Interviewer: The target is a bacterial GST N-terminal domain-containing protein: MSSNSPKLALYYFDACPYCQRVLAQVAELKVEVELCNTFITQEHAAKLYRDTGRTTVPCLYIDNKPMHESKDIIKWLNANVEQLTKIS

The starting binder is a nanobody, numbered sequentially along its chain: QVQLVESGGGLVQTGGSLRLSCAASGRSSIYYNIGWFRQAPGKEREFVSSIIILINLTFYANSVKGRFTISRDNAKNTVYLQMNSLKAEDTAVYYCAAADVNGRIKEDGGNVDYWGQGTQVTVSS

Here is the predicted structure of the unmutated complex.
């Protein structure tokens, strides 16, 4: 079952404008991404801080490795879209 | 936009205590980390304490560690600075500061988006 597709988790909160840009691109590409809201679940903010030293969002985890900056995240998604798991 | 209102300043003797309050209001005020800075006459404004609100992680200047405690009342969107064992060197105007929750408040204040008006703390011998 193990695919070559990386596992994706996006750390975000709703009112964050840069997060909305990433969410819009995820929706456009129809990529399967776990959504981890840092204002709803404190554990998400705590993990982000442990891994990166900050609670800065958006942050995309790619096989459990964090990537910050919405522009870099969007570039990565676009460049890798063919290899990513899609939703219906 | 965010408004910050400090209160709790005053005159106190060396060794005494005061509690400062910073009430944050405004539509998006929950999206800001809060901190305290102070400025004594003839000196530059300096960092005192801050809190990362999402994880309640606190930071202190070395000069106040062990004496000052920052805390937050989530229900009131209010941050407190409990100041114990006050010294003459603590005399200053204390300012509440707010920075976008996406960033930790920088100790030089360079990423602060909103400042309060300040509250005077005077420690007499």
């Amino acid at each position: 079952m193990s695919s070559n597709s990386p596992k994706l988790a996006l750390y975000y909160f709703d009112a964050c404008p840069y997060c909305q840009r990433v969410l819009a691109q995820v929706a456009e590409l129809k990529v399967e991404v776990e959504l981890c809201n840092t204002f709803i679940t404190q554990e998400h903010a705590a993990k982000l801080y442990r891994d990166t030293g900050r609670t800065t969002v958006p942050c995309l985890y790619i096989d459990n490795k964090p990537m910050h900056e919405s522009k870099d995240i969007i570039k990565w998604l676009n460049a890798n879209v063919e290899q990513l798991t899609k939703i219906s | 936009q965010v408004q910050l209102v400090e209160s709790g300043g005053g005159l106190v003797q060396t060794g005494g205590s005061l509690r400062l309050s910073c009430a944050a209001s405004g539509r998006s005020s929950i999206y800001y980390n809060i901190g305290w800075f102070r400025q004594a006459p003839g000196k530059e404004r300096e960092f005192v304490s801050s809190i990362i609100i999402l994880i309640n992680l606190t930071f202190y200047a070395n000069s106040v560690k062990g004496r000052f405690t920052i805390s937050r009342d989530n229900a009131k969107n209010t941050v407190y600075l409990q100041m114990n064992s006050l010294k003459a060197e603590d005399t200053a105007v204390y300012y509440c500061a707010a920075a976008d929750v996406n960033g930790r408040i920088k100790e030089d204040g360079g990423n602060v988006d909103y400042w309060g008006q300040g509250t005077q703390v005077t420690v007499s011998s």

Where do they meet?

Designer: The target's site combines loop residues, including Phe13, Ala15, Phe39 and Thr55 to Val57, with a helix carrying Gln42, Ala45, Ala46 and Tyr49. The nanobody reaches it with all three CDR loops. Every structure and outcome here is computed, and none is measured.

Interviewer: I'm tempted to drop I30L from the panel. Would I miss a better binder?

Designer: No, predicted binding falls below that of the parent, our best design so far. Ile30 in CDR1 only grazes the target's Phe39, yet with leucine the complex cannot be modelled reliably. So faint a contact doesn't explain the loss.

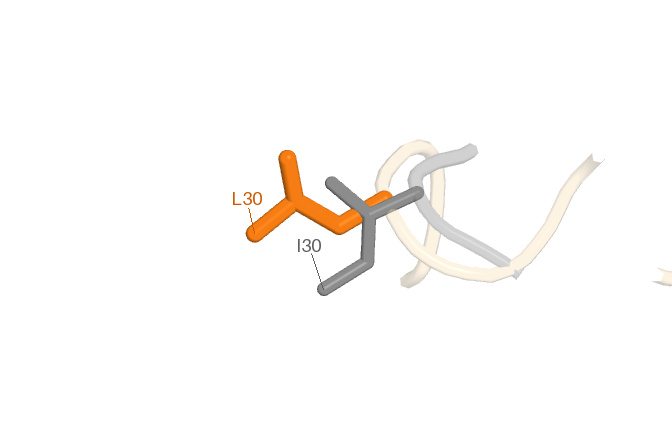
I30L, with no target residue near enough to draw; close-ups show the old side chain gray, the new one orange and target residues blue. Throughout, dashed lines are the polar contacts of just the one model drawn; the text follows the consensus of the predictions, so the two can differ.

Interviewer: Does L54G+G103D leave affinity intact?

Designer: No, predicted affinity drops sharply, and the pose becomes uncertain. Leu54 in CDR2 lies against the target's Phe39 and Ala45, while Gly103 in CDR3 has no lasting contact. Losing leucine's hydrophobic side chain is a plausible cause, but this mutant cannot separate the two mutations.

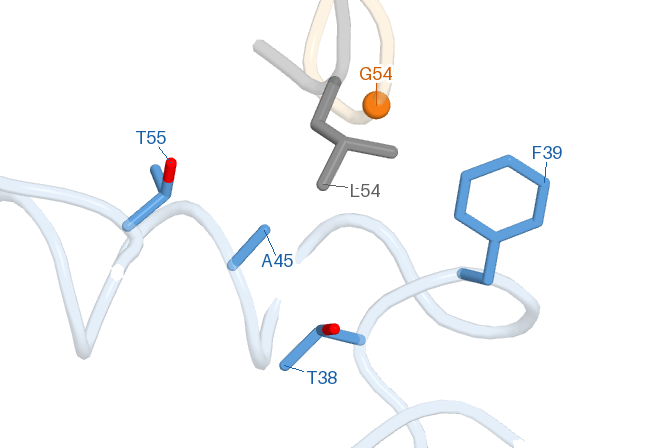
L54G with the target's Thr38, Phe39, Ala45 and Thr55.

Interviewer: Would L54P outcompete the parent for the target?

Designer: No, it is predicted to lose, with no dependable placement. Proline is shorter than leucine and constrains the backbone. Like glycine, it probably cannot fill the space by the target's Phe39 and Ala45.

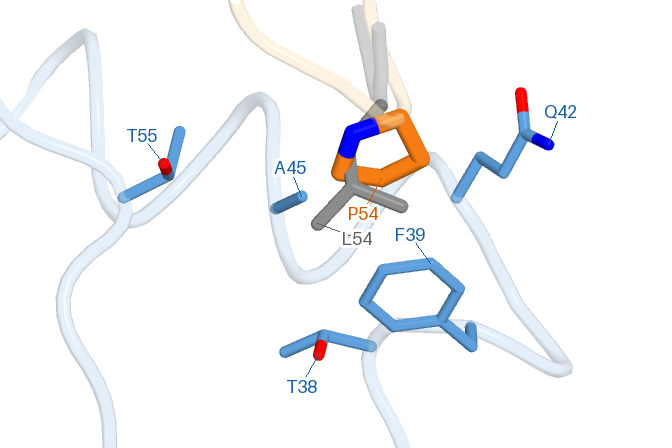
L54P with the target's Thr38, Phe39, Gln42, Ala45 and Thr55.

Interviewer: Is Y31W a weaker or stronger partner?

Designer: Much weaker, by prediction. Tyr31 in CDR1 nestles against the target's Phe13, Ala15 and Phe39, a nonpolar patch suited to an aromatic ring. Tryptophan yields no trustworthy pose, perhaps because its larger double ring fits poorly.

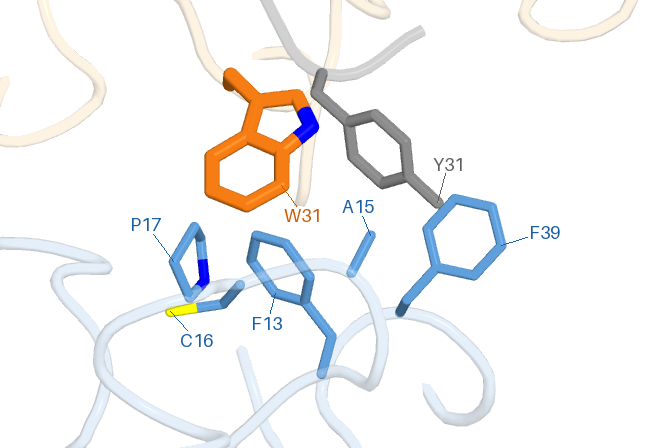
Y31W with the target's Phe13, Ala15, Cys16, Pro17 and Phe39.

Interviewer: Would skipping Y31S mean missing a better binder?

Designer: No, computed binding declines steeply, and the binder's position is again unresolved. Serine keeps a hydroxyl but has no ring to cover the target's two phenylalanines. With tryptophan also faring badly, I infer that size and shape both matter.

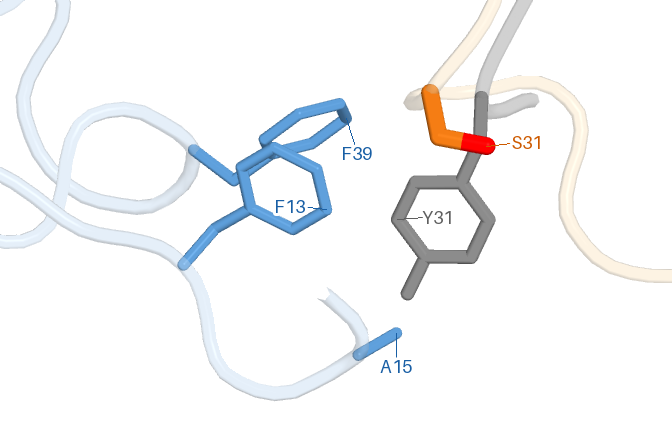
Y31S, overlaid on the parent's pose, with the target's Phe13, Ala15 and Phe39.

Interviewer: Is affinity preserved with K106R?

Designer: Yes, predicted affinity is about the same. This CDR3 position stays positively charged, and neither side chain engages the target consistently. The parent keeps lysine.

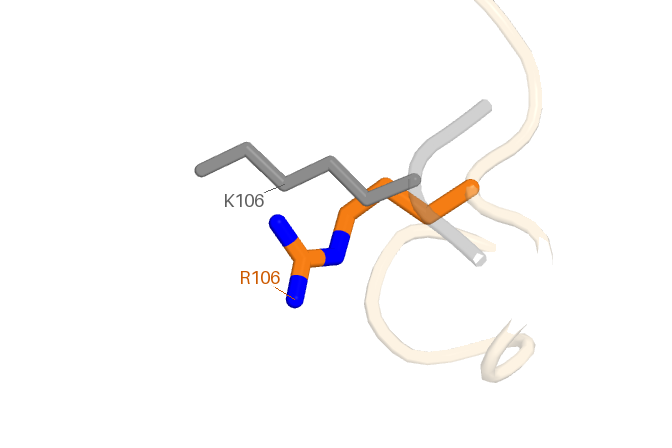
K106R, with no target residue close enough to show.

Interviewer: Would N102I beat the parent to the target?

Designer: No, it is expected to lose badly, with no credible pose. Asn102 in CDR3 touches the target's Thr56 and Val57. Its backbone hydrogen-bonds to Thr56, and it also bonds to the backbone of Val57. Isoleucine has no side-chain amide to satisfy that polar backbone, which likely costs the loop an anchor.

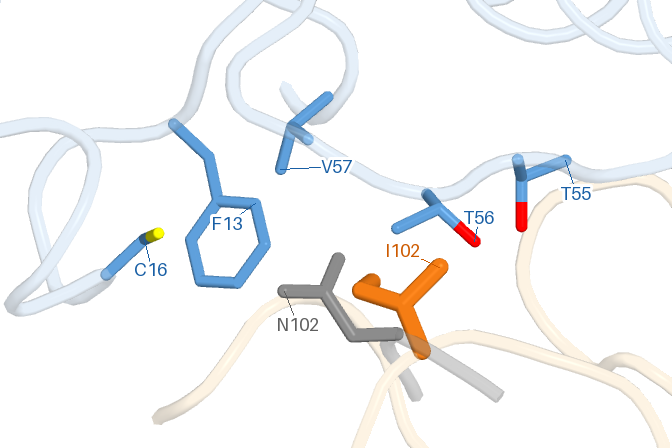
N102I, overlaid on the parent's pose, with the target's Phe13, Cys16, Thr55, Thr56 and Val57.

Interviewer: Does V101A make a weaker or stronger partner?

Designer: Weaker, the prediction says, and the binding arrangement becomes doubtful. Val101 in CDR3 meets the target's Phe13 and Phe39, the same rings that the binder's Tyr31 touches. Alanine's lone methyl presumably leaves a gap in that hydrophobic cluster.

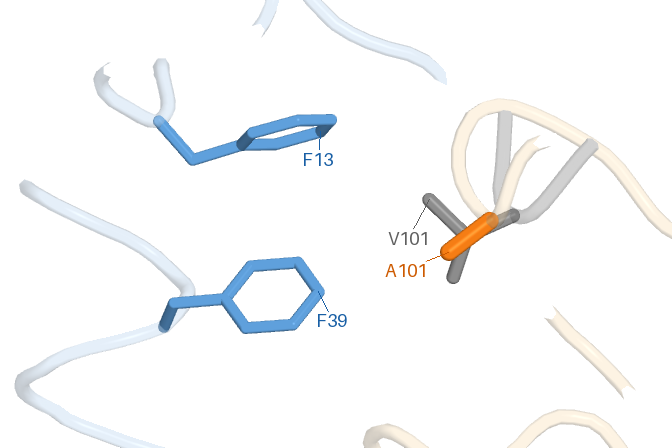
V101A with the target's Phe13 and Phe39.

Interviewer: Suppose I drop L57K+R104E. Do I miss a better binder?

Designer: Yes, keep it; it is predicted to bind better and becomes the parent. In CDR2, Lys57 rests against the target's Tyr49 as leucine did, plausibly using its hydrocarbon stem. In CDR3, Arg104 had no persistent contact, whereas Glu104 brushes the target's Tyr49 and Gly53. Either mutation, or both, could be responsible.

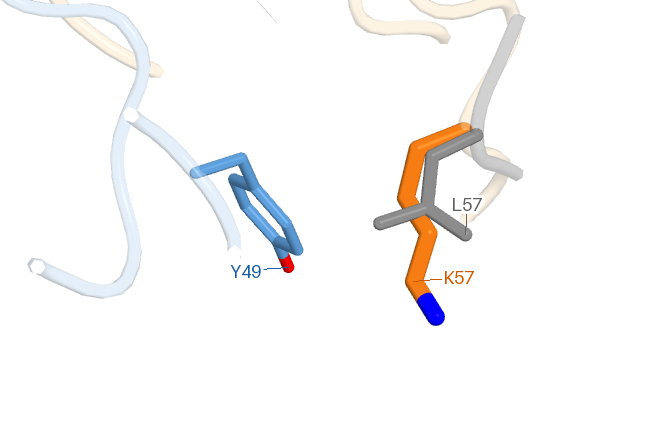
L57K with the target's Tyr49.

Interviewer: Does affinity hold with Y31T?

Designer: No, modelled affinity drops. Thr31 still reaches the target's Phe39 but loses Phe13 and Ala15. A small side chain apparently covers only part of the patch that tyrosine spans.

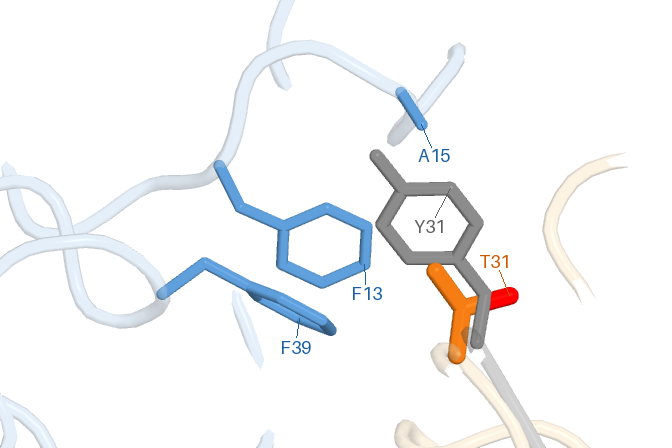
Y31T with the target's Phe13, Ala15 and Phe39.

Interviewer: Would T58P outcompete the parent?

Designer: Yes, it is predicted to, so it is carried forward. Neither threonine nor proline at this CDR2 position keeps contact with the target, so the contacts offer no explanation. Proline might steady the neighbouring loop, but that is conjecture.

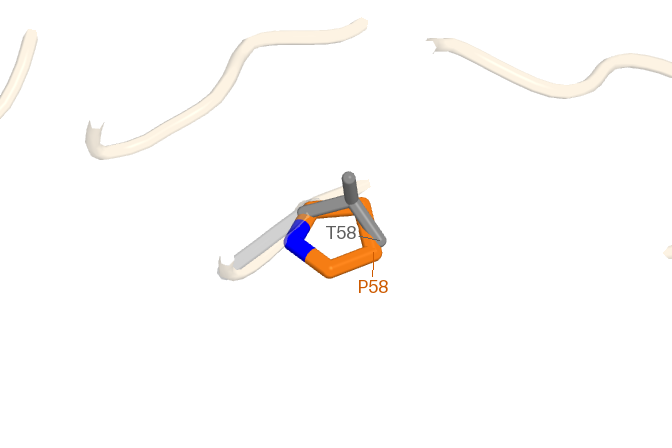
T58P, with no target residue within drawing range.

Interviewer: Is I30A+Y31F a weaker or stronger partner?

Designer: Far weaker in the prediction, with no settled pose. Alanine trims the binder's Ile30, which skimmed the target's Phe39. Phenylalanine keeps the ring that faced the target's Phe13, Ala15 and Phe39, but lacks the hydroxyl. Since they change together, I can't conclude that the hydroxyl is essential.

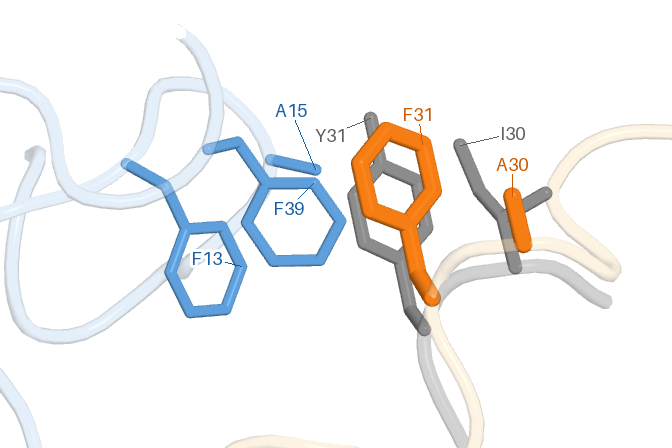
I30A+Y31F with the target's Phe13, Ala15 and Phe39.

Interviewer: If I leave out F59L, do I miss a better binder?

Designer: No, it is expected to bind about the same. Phe59 in CDR2 has a glancing contact with the target's Tyr49, which leucine loses, so that contact seems to contribute little. The parent is unchanged.

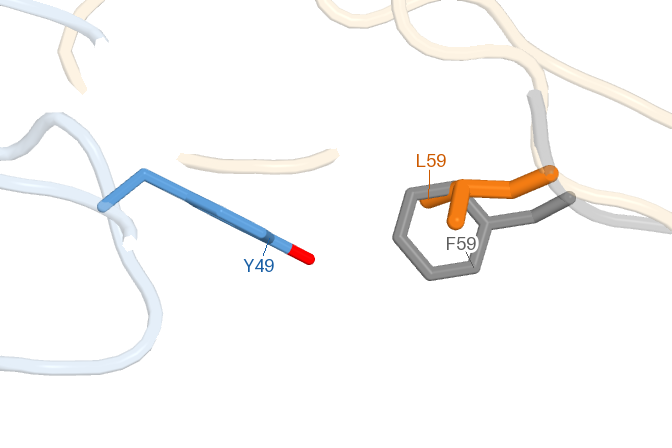
F59L with the target's Tyr49.

Interviewer: Does I55V leave affinity intact?

Designer: Predicted affinity actually increases, making this the parent. The binder's Ile55 in CDR2 touches the target's Ala45, Ala46, Tyr49 and Thr55. Valine, one carbon smaller, gives up only Ala46, while the binder's Leu54 gains contact with the target's Thr55. The shorter branch may let the loop seat more comfortably.

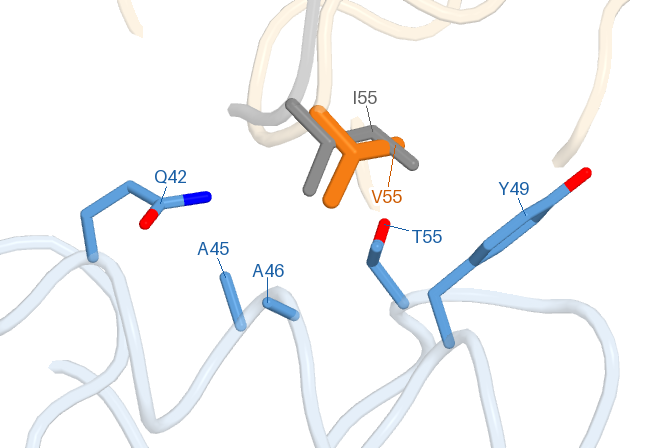
I55V with the target's Gln42, Ala45, Ala46, Tyr49 and Thr55.

Interviewer: Would G103D alone win against the parent?

Designer: Yes, the prediction favors it, and it is kept. Like glycine, Asp103 makes no regular target contact, and the binder's Leu54 even loses the target's Ala45, so the contacts don't account for the gain. The result suggests that L54G drove the earlier pair's decline, although the parent has since changed.

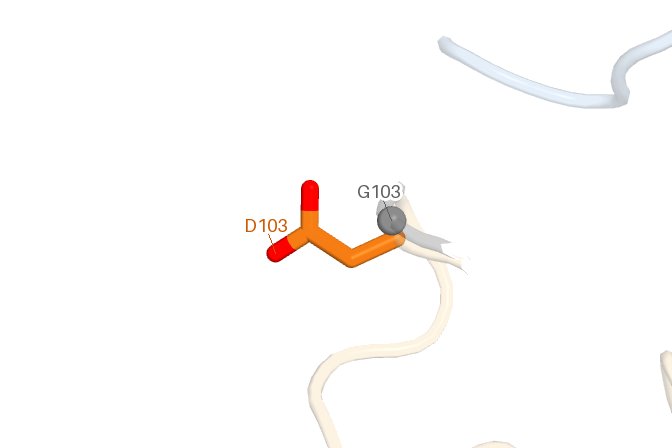
G103D, with no target residue near enough to appear.

Interviewer: Is N102K a weaker or stronger partner?

Designer: Much weaker, as computed, and no convincing pose remains. Lysine can donate hydrogen bonds, but it is long and charged. Like isoleucine, it probably cannot reproduce the fit of asparagine's compact amide beside the target's Thr56 and Val57.

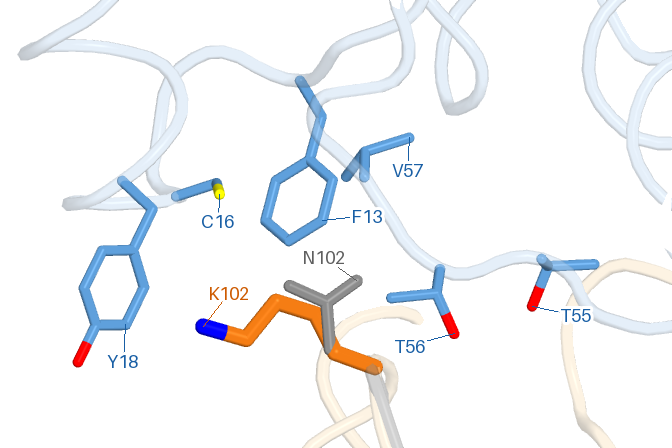
N102K, overlaid on the parent's pose, with the target's Phe13, Cys16, Tyr18, Thr55, Thr56 and Val57.

Interviewer: Which design comes out best overall?

Designer: The one carrying I55V+L57K+T58P+G103D+R104E. It has a confidently modelled interface and is predicted to bind far better than the start.

Its sequence is: QVQLVESGGGLVQTGGSLRLSCAASGRSSIYYNIGWFRQAPGKEREFVSSIIILVNKPFYANSVKGRFTISRDNAKNTVYLQMNSLKAEDTAVYYCAAADVNDEIKEDGGNVDYWGQGTQVTVSS

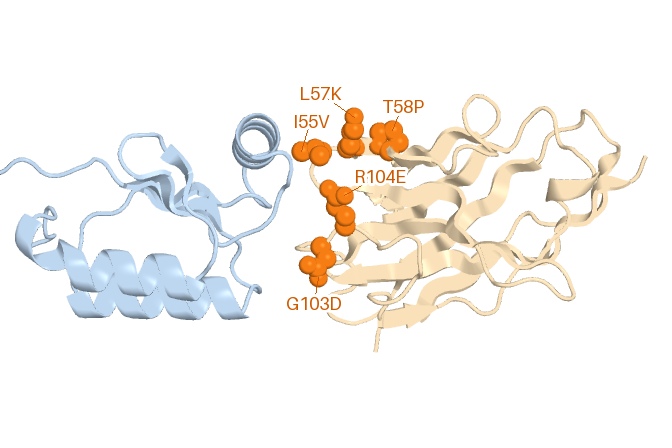
The final complex, with the target pale blue, the binder pale orange and side chains that differ from the start as orange spheres.

Interviewer: So what does this target want from a binder?

Designer: The predictions favor hydrophobic cover for its Phe13 and Phe39, supplied by the binder's Tyr31 and Val101, with Ile53 also meeting Phe39. They favor leucine at binder position 54, which in the final design touches the target's Thr38, Phe39 and Thr55 and hydrogen-bonds through its backbone to Gln42. The binder's Asn102 provides the polar anchor at the target's Thr56 and Val57.

Along the helix, they favor a compact valine at binder position 55, with the binder's Lys57 accommodated against the target's Tyr49. Pro58 and Asp103 help the binder without clear contacts, while Glu104 was only assessed alongside Lys57.

The predictions argue against shrinking the binder's Tyr31, Leu54 or Val101, enlarging Tyr31 to tryptophan, swapping Ile30 for leucine, or replacing Asn102 with a greasy or long, charged side chain.